Target, the XRE-family helix-turn-helix domain of a DNA-binding transcriptional regulator from Staphylococcaceae: MESFSNSKLKSNLSIILYHFRIEYNLTRKAMASILSISLNALTSIENGKSTPTLETLYKYALNFDTTISKIIERAENYE

Starting nanobody (VHH): QVQLVESGGGLVQPGGRLRLSCAASGFSSSNRLTQWYRQSPGTERELVAAISLISPYIDYGDSVKGRFTISRDNAKTTVYLEMNSLKPEDTATYYCSAPGDFGQYWGRGTQVTVSS

Predicted structure:
């Protein structure tokens, strides 16, 4: 069993997804539009309060030229 | 391996037009976010326009709204910036940018000069 918790994974994921937005000078409104989700949904994801759907992660992956598997791997290994 | 190449810059009179191209190679996703930035000497880079085809998304900086149009070709390998009603303050080096491998990639830029 990993010592890494599910709550830590969710928190790390939120940080990684937040950095995608910030590094490309996108407002939350713009990012929500790119992802076709509500502003409230995006805010919840970036604050670590909810986990994005597979569809939402896929849109992150396509927009940022990566894969769902790489996003999750980075979240699992985030320090 | 990943490469962005801008072209289409030049010297133009005020009120003129230019079309910039950003040719992309080595990227995995043809639908990736692509942005145009510009920079004059002594200033910070300014976001000019952005496009994503997934949802779709297009947006512009306030200073260029109504004058510039961003688009992408059918093959999704080239992004264009159509610049109309050009002003001297649009003079800058124009760069395209796209994400890859958790980083940000930039072209070398193309110069646009608007002068009488």
């Amino acid at each position: 069993m990993e010592s890494f918790s599910n709550s830590k994974l969710k928190s790390n994921l939120s940080i990684i997804l937040y950095h995608f937005r910030i590094e490309y000078n996108l407002t939350r409104k713009a990012m929500a539009s790119i992802l076709s989700i509500s502003l409230n949904a995006l805010t919840s994801i970036e604050n670590g309060k909810s986990t994005p759907t597979l569809e939402t992660l896929y849109k992150y992956a396509l927009n940022f030229d990566t894969t769902i598997s790489k996003i999750i791997e980075r979240a699992e290994n985030y320090e | 391996q990943v490469q962005l190449v801008e072209s289409g810059g030049g010297l133009v009179q005020p009120g003129g037009r230019l079309r910039l191209s950003c040719a992309a190679s080595g990227f995995s996703s043809s639908n990736r976010l692509t942005q145009w930035y510009r920079q004059s000497p002594g200033t910070e880079r300014e976001l000019v326009a952005a496009i994503s085809l997934i949802s779709p998304y297009i947006d512009y900086g306030d200073s260029v709204k109504g004058r510039f149009t961003i688009s992408r070709d059918n093959a999704k390998t080239t992004v264009y910036l159509e610049m109309n009603s050009l002003k001297p303050e649009d003079t800058a080096t124009y760069y395209c940018s796209a994400p890859g491998d958790f980083g940000q990639y930039w072209g070398r830029g193309t110069q646009v000069t608007v002068s009488s």

The site on the target is mostly helical. It combines nonpolar and aromatic residues (Phe20, Tyr24, Ile34, Leu62, Phe64, Ile71) with polar and charged ones (Ser36, Lys59, Asn63, Asp65, Lys70, Arg74), and the binder meets it with all three CDR loops. Residues are numbered sequentially along each chain, not by an antibody scheme. All structures and outcomes here are computed, and none comes from an experiment.

## Trial 1

What does F27Y, in CDR1, do to the starting design?

Prediction: The replacement is neutral. Either ring rests against the target's Asp65, and the added hydroxyl finds no partner on the target. The binder's Ser29 loses some contacts, at no evident cost.

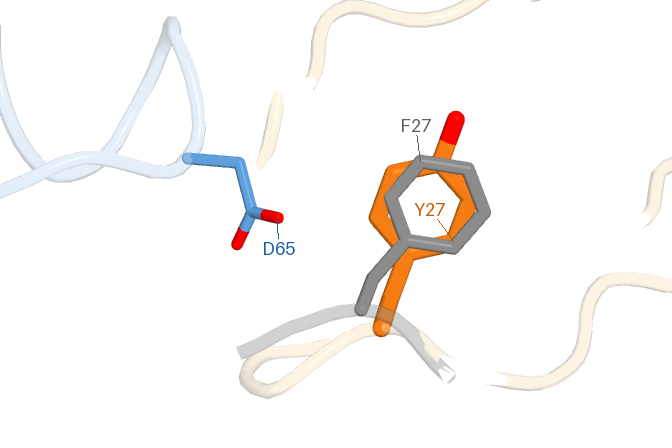
F27Y beside the target's Asp65, with the old side chain in gray, the new one in orange and target residues in blue. Only one of the repeated predictions is pictured each time, with dashes for its possible hydrogen bonds; the text follows the consensus of the predictions, so the two can differ.

## Trial 2

How does reversing a CDR1 charge with R32E fare?

Prediction: It comes out behind. Arg32 lies against the target's Asp65, so glutamate puts two negative charges close together, which probably repel. The binder's Ser29 also loses its hydrogen bonds to the target's Leu62 and Asp65.

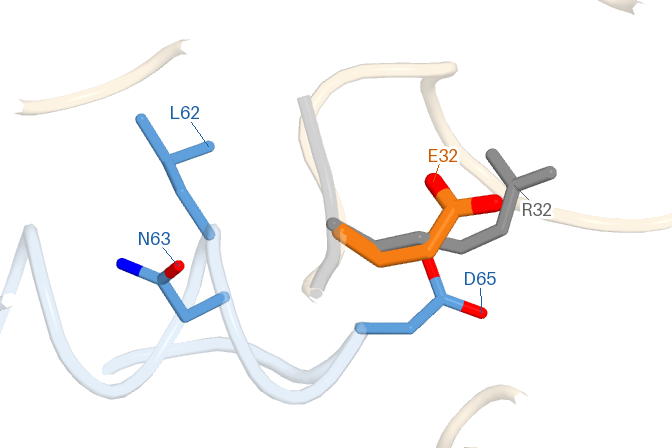
R32E with the target's Leu62, Asn63 and Asp65.

## Trial 3

What follows from Q104M in CDR3?

Prediction: Little changes. Methionine leans on the target's Tyr24 just as glutamine does, suggesting that this contact does not require an amide.

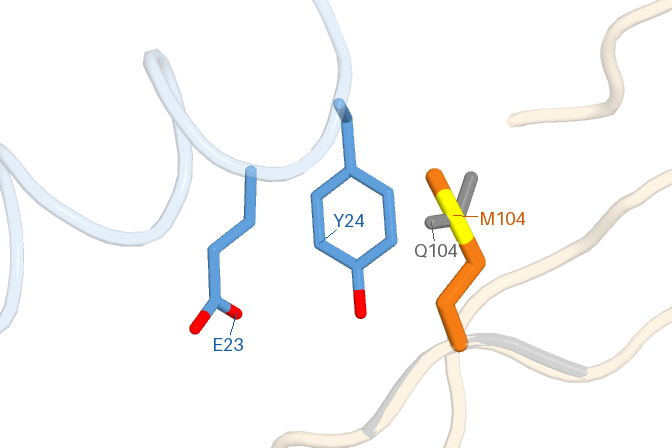
Q104M with the target's Glu23 and Tyr24.

## Trial 4

What is the effect of S28T in CDR1?

Prediction: Predicted affinity holds steady. Threonine keeps the backbone hydrogen bond to the target's Asp65 and adds a side-chain bond, while the binder's Ile54 loses contact with the target's Asn63. An extra hydrogen bond need not bring a net gain.

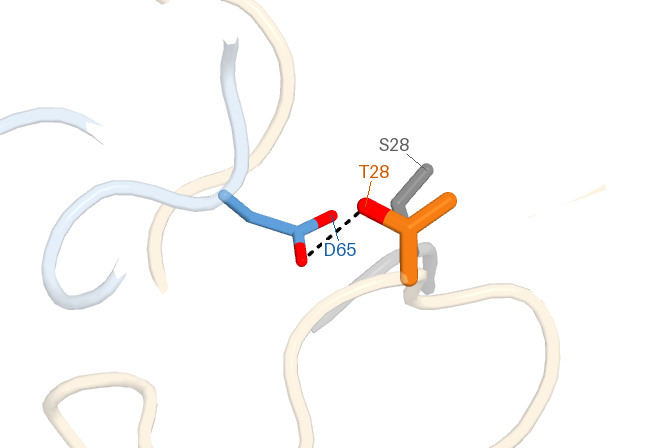
S28T with the target's Asp65.

## Trial 5

How does the design respond to L33V in CDR1?

Prediction: This is a predicted loss. Leu33 reaches the target's Tyr24 and Phe64. Valine retains Phe64 and the backbone hydrogen bond with the target's Asn63, but no longer touches Tyr24. Being a carbon shorter, it probably leaves this aromatic patch less well covered.

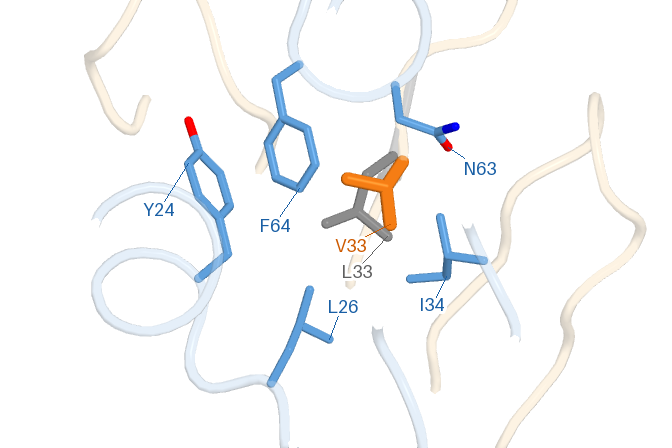
L33V with the target's Tyr24, Leu26, Ile34, Asn63 and Phe64.

## Trial 6

What happens when F102W enlarges a ring in CDR3?

Prediction: The replacement is deleterious. Phe102 nestles among the target's Phe20, Thr66, Lys70, Ile71 and Arg74. Tryptophan reaches the target's Ile16 but gives up Thr66. The larger ring may fit less comfortably, although the contacts alone do not settle why.

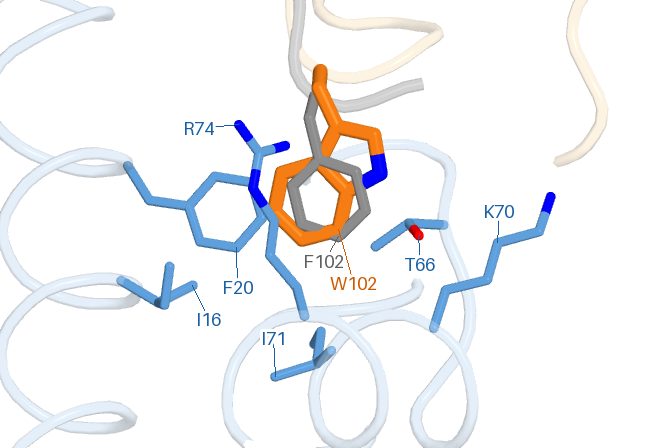
F102W with the target's Ile16, Phe20, Thr66, Lys70, Ile71 and Arg74.

## Trial 7

Where does S29N, in CDR1, leave the design?

Prediction: It comes out ahead. Asparagine still touches the target's Leu62 and keeps the backbone hydrogen bond to its Asp65, though serine's bond to the Leu62 backbone disappears. The new contacts arise in CDR3, where the binder's Asp101 now hydrogen-bonds to the target's Thr66 and meets its Lys70. The benefit may therefore come from how the whole binder settles. S29N is carried forward in the best design so far.

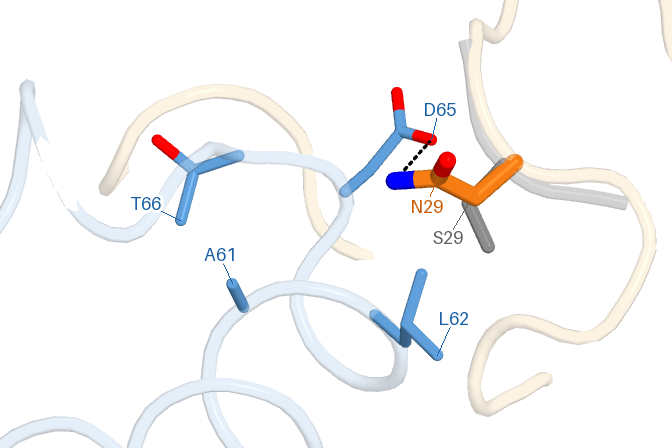
S29N with the target's Ala61, Leu62, Asp65 and Thr66.

## Trial 8

What does Y57T do in CDR2?

Prediction: Predicted affinity decreases. Tyr57 covers the target's Ala30, Ser33 and Ile34, whereas threonine makes no lasting contact with the target. A small side chain apparently cannot reach across this helix surface as the ring does.

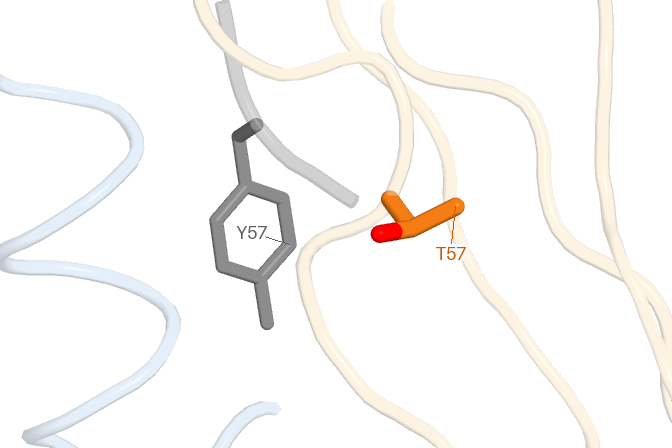
Y57T, with the old binder superimposed on the new pose and no target residue near enough to be drawn.

## Trial 9

How does P99I, in CDR3, compare with the best design so far?

Prediction: It falls far behind. Isoleucine, like proline, touches the target's Tyr24 and Phe64. Its backbone gains a hydrogen bond to Tyr24, while the binder's Gly103 loses one. That exchange hardly explains so large a loss, but proline's ring restricts the backbone and may be holding CDR3 in shape.

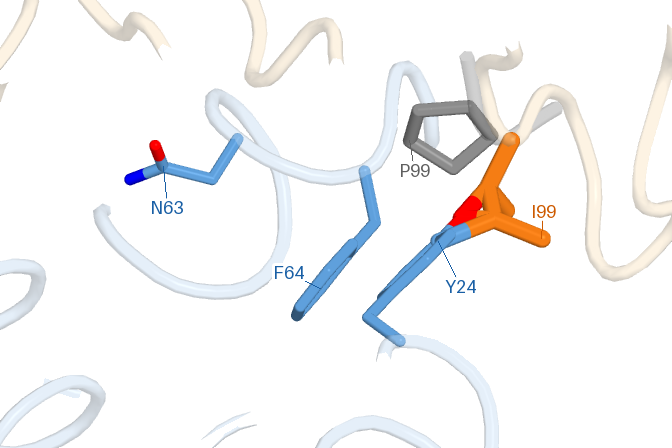
P99I with the target's Tyr24, Asn63 and Phe64.

## Trial 10

What comes of S55F in CDR2?

Prediction: The result is a predicted loss. Ser55 hydrogen-bonds to the target's Ser36 and to the backbone of its Ile34. Phenylalanine can make neither bond and instead lies against the target's Ser36 and Lys59, which seems a poor trade at this polar spot.

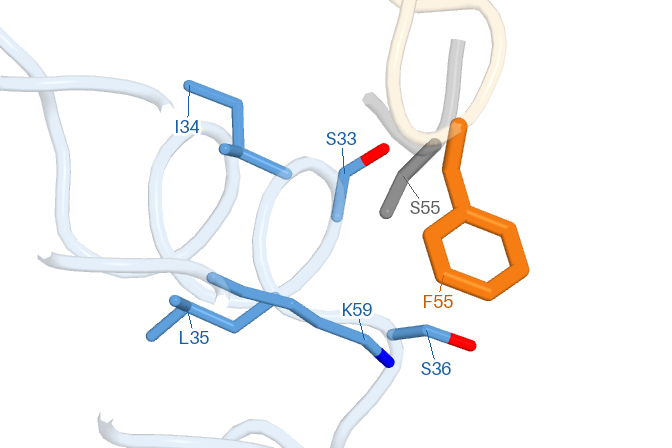
S55F with the target's Ser33, Ile34, Leu35, Ser36 and Lys59.

## Trial 11

What is the effect of R32L in CDR1?

Prediction: Leucine is deleterious. It touches the target's Asn63 and Asp65, as arginine does, but the binder's Asn29 loses its hold on the target's Leu62 and Asp65. Both glutamate and leucine at position 32 thus disturb the binder's residue 29. Arginine may support this loop while offering a positive charge near the target's aspartate.

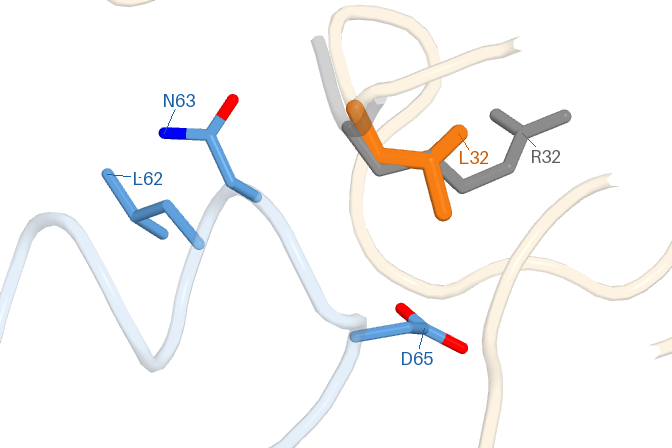
R32L with the target's Leu62, Asn63 and Asp65.

## Trial 12

How does S55E fare in CDR2?

Prediction: The design stays about level. Glutamate gives up serine's hydrogen bonds but forms a salt bridge with the target's Lys59. It also approaches the target's own Glu55, a like charge. The attraction plausibly just offsets the repulsion and the lost bonds.

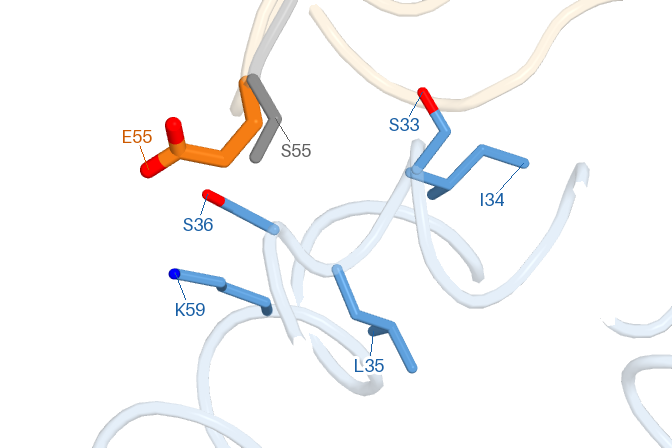
S55E with the target's Ser33, Ile34, Leu35, Ser36 and Lys59.

## Trial 13

What happens with S52Q in CDR2?

Prediction: Predicted affinity decreases sharply. Ser52 hydrogen-bonds to the target's Asn63, whereas the longer glutamine bonds to the backbone of the target's Ile34. The binder's Ile54 also parts from Asn63, and its Asp101 from the target's Thr66 and Lys70. Losses that reach CDR3 suggest that the added length shifts the binder on the site.

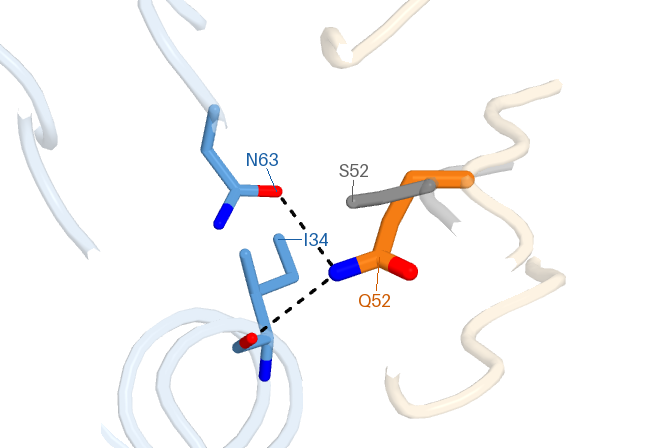
S52Q with the target's Ile34 and Asn63.

## Trial 14

What does trimming a CDR2 side chain with Y57A do?

Prediction: It comes out behind. Alanine still touches the target's Ser33 and Ile34 but misses its Ala30, and new contacts elsewhere do not compensate. Together with the threonine result, this points to the value of tyrosine's broad ring.

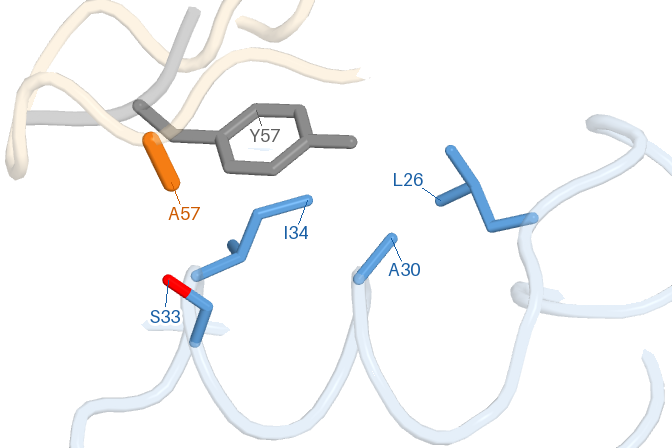
Y57A with the target's Leu26, Ala30, Ser33 and Ile34.

## Trial 15

How does the design take S55R in CDR2?

Prediction: The replacement is deleterious. Arginine keeps a hydrogen bond to the target's Ser36, but loses the one to its Ile34 backbone and brings a positive charge near its Lys59. The lysine that pairs with glutamate probably repels arginine.

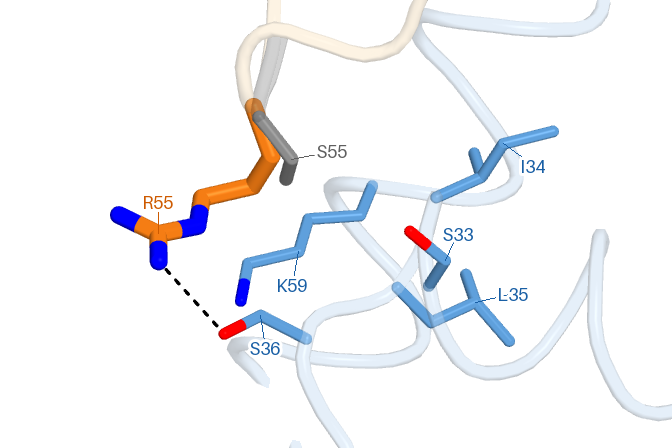
S55R with the target's Ser33, Ile34, Leu35, Ser36 and Lys59.

## Trial 16

What follows from S55T in CDR2?

Prediction: Threonine is neutral. It keeps the hydrogen bond to the target's Ile34 backbone and nestles against that residue, though the bond to the target's Ser36 goes. A small hydroxyl-bearing side chain seems sufficient here.

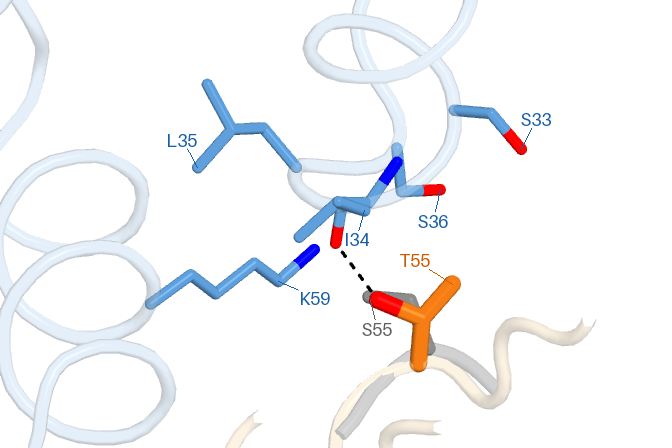
S55T with the target's Ser33, Ile34, Leu35, Ser36 and Lys59.

## Trial 17

What is the effect of G100R in CDR3?

Prediction: Predicted affinity increases. Gly100 only grazes the target's Tyr24, Phe64 and Asp65, whereas arginine lies along Asp65 and forms a salt bridge with it. The binder's Asp101 also gains a backbone hydrogen bond with the target's Phe64. Pairing opposite charges at a previously underused position is the likely benefit. G100R joins S29N in the best design so far.

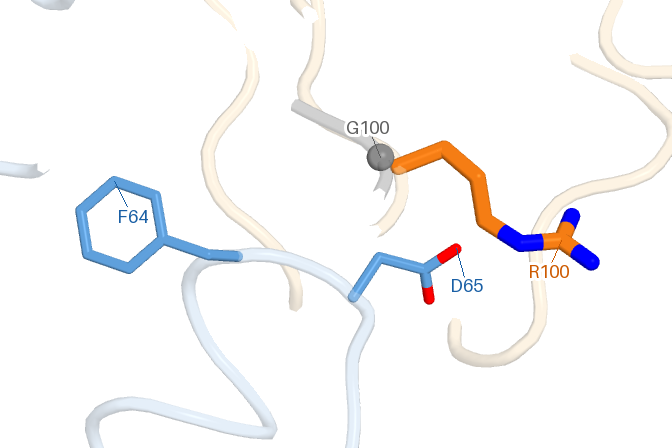
G100R with the target's Phe64 and Asp65.

## Trial 18

What does S28T do in CDR1 with S29N/G100R present?

Prediction: It is again neutral. Threonine adds a side-chain hydrogen bond to the target's Asp65, but the binder's Asn29 loses one to the same residue. The neighbors may simply be trading places as its partner.

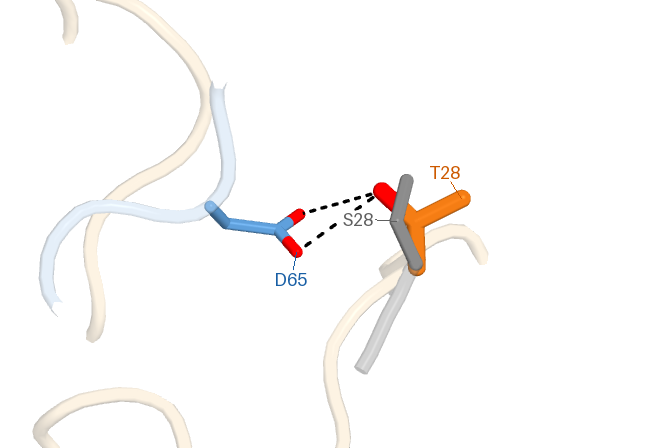
S28T with the target's Asp65.

## The final design

The best design overall carries S29N/G100R and comes out far ahead of the start in the prediction, with a confidently modelled interface.

Final sequence: QVQLVESGGGLVQPGGRLRLSCAASGFSNSNRLTQWYRQSPGTERELVAAISLISPYIDYGDSVKGRFTISRDNAKTTVYLEMNSLKPEDTATYYCSAPRDFGQYWGRGTQVTVSS

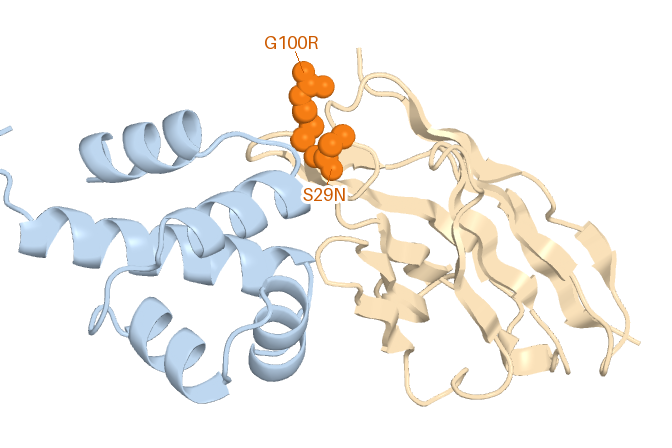
The whole final complex, with the target in pale blue, the binder in pale orange and the side chains that differ from the start as orange spheres.

## What this target wants

The predictions favor surrounding the target's Asp65 with hydrogen-bonding and positive groups, supplied by the binder's Ser28 backbone, Asn29, Arg32 and Arg100. Beside these, the binder's Asp101 pairs with the target's Thr66 and Lys70.

The nonpolar contacts appear to depend on size and shape. The preferred binder residues are Leu33 and Pro99 against the target's Tyr24, Phe102 by its Phe20 and Ile71, and Tyr57 over its Ala30 and Ile34. In CDR2, the models favor a small serine at binder position 52, bonded to the target's Asn63. Position 55 accepts serine, threonine or glutamate, each able to make a polar contact without putting a positive charge near the target's Lys59. Binder positions 27, 28 and 104 tolerate the modest replacements tried.

The predictions argue most strongly against replacing the binder's Pro99 with isoleucine or lengthening its Ser52 to glutamine. They also disfavor glutamate or leucine at 32, smaller side chains at 33 and 57, tryptophan at 102, and phenylalanine or arginine at 55.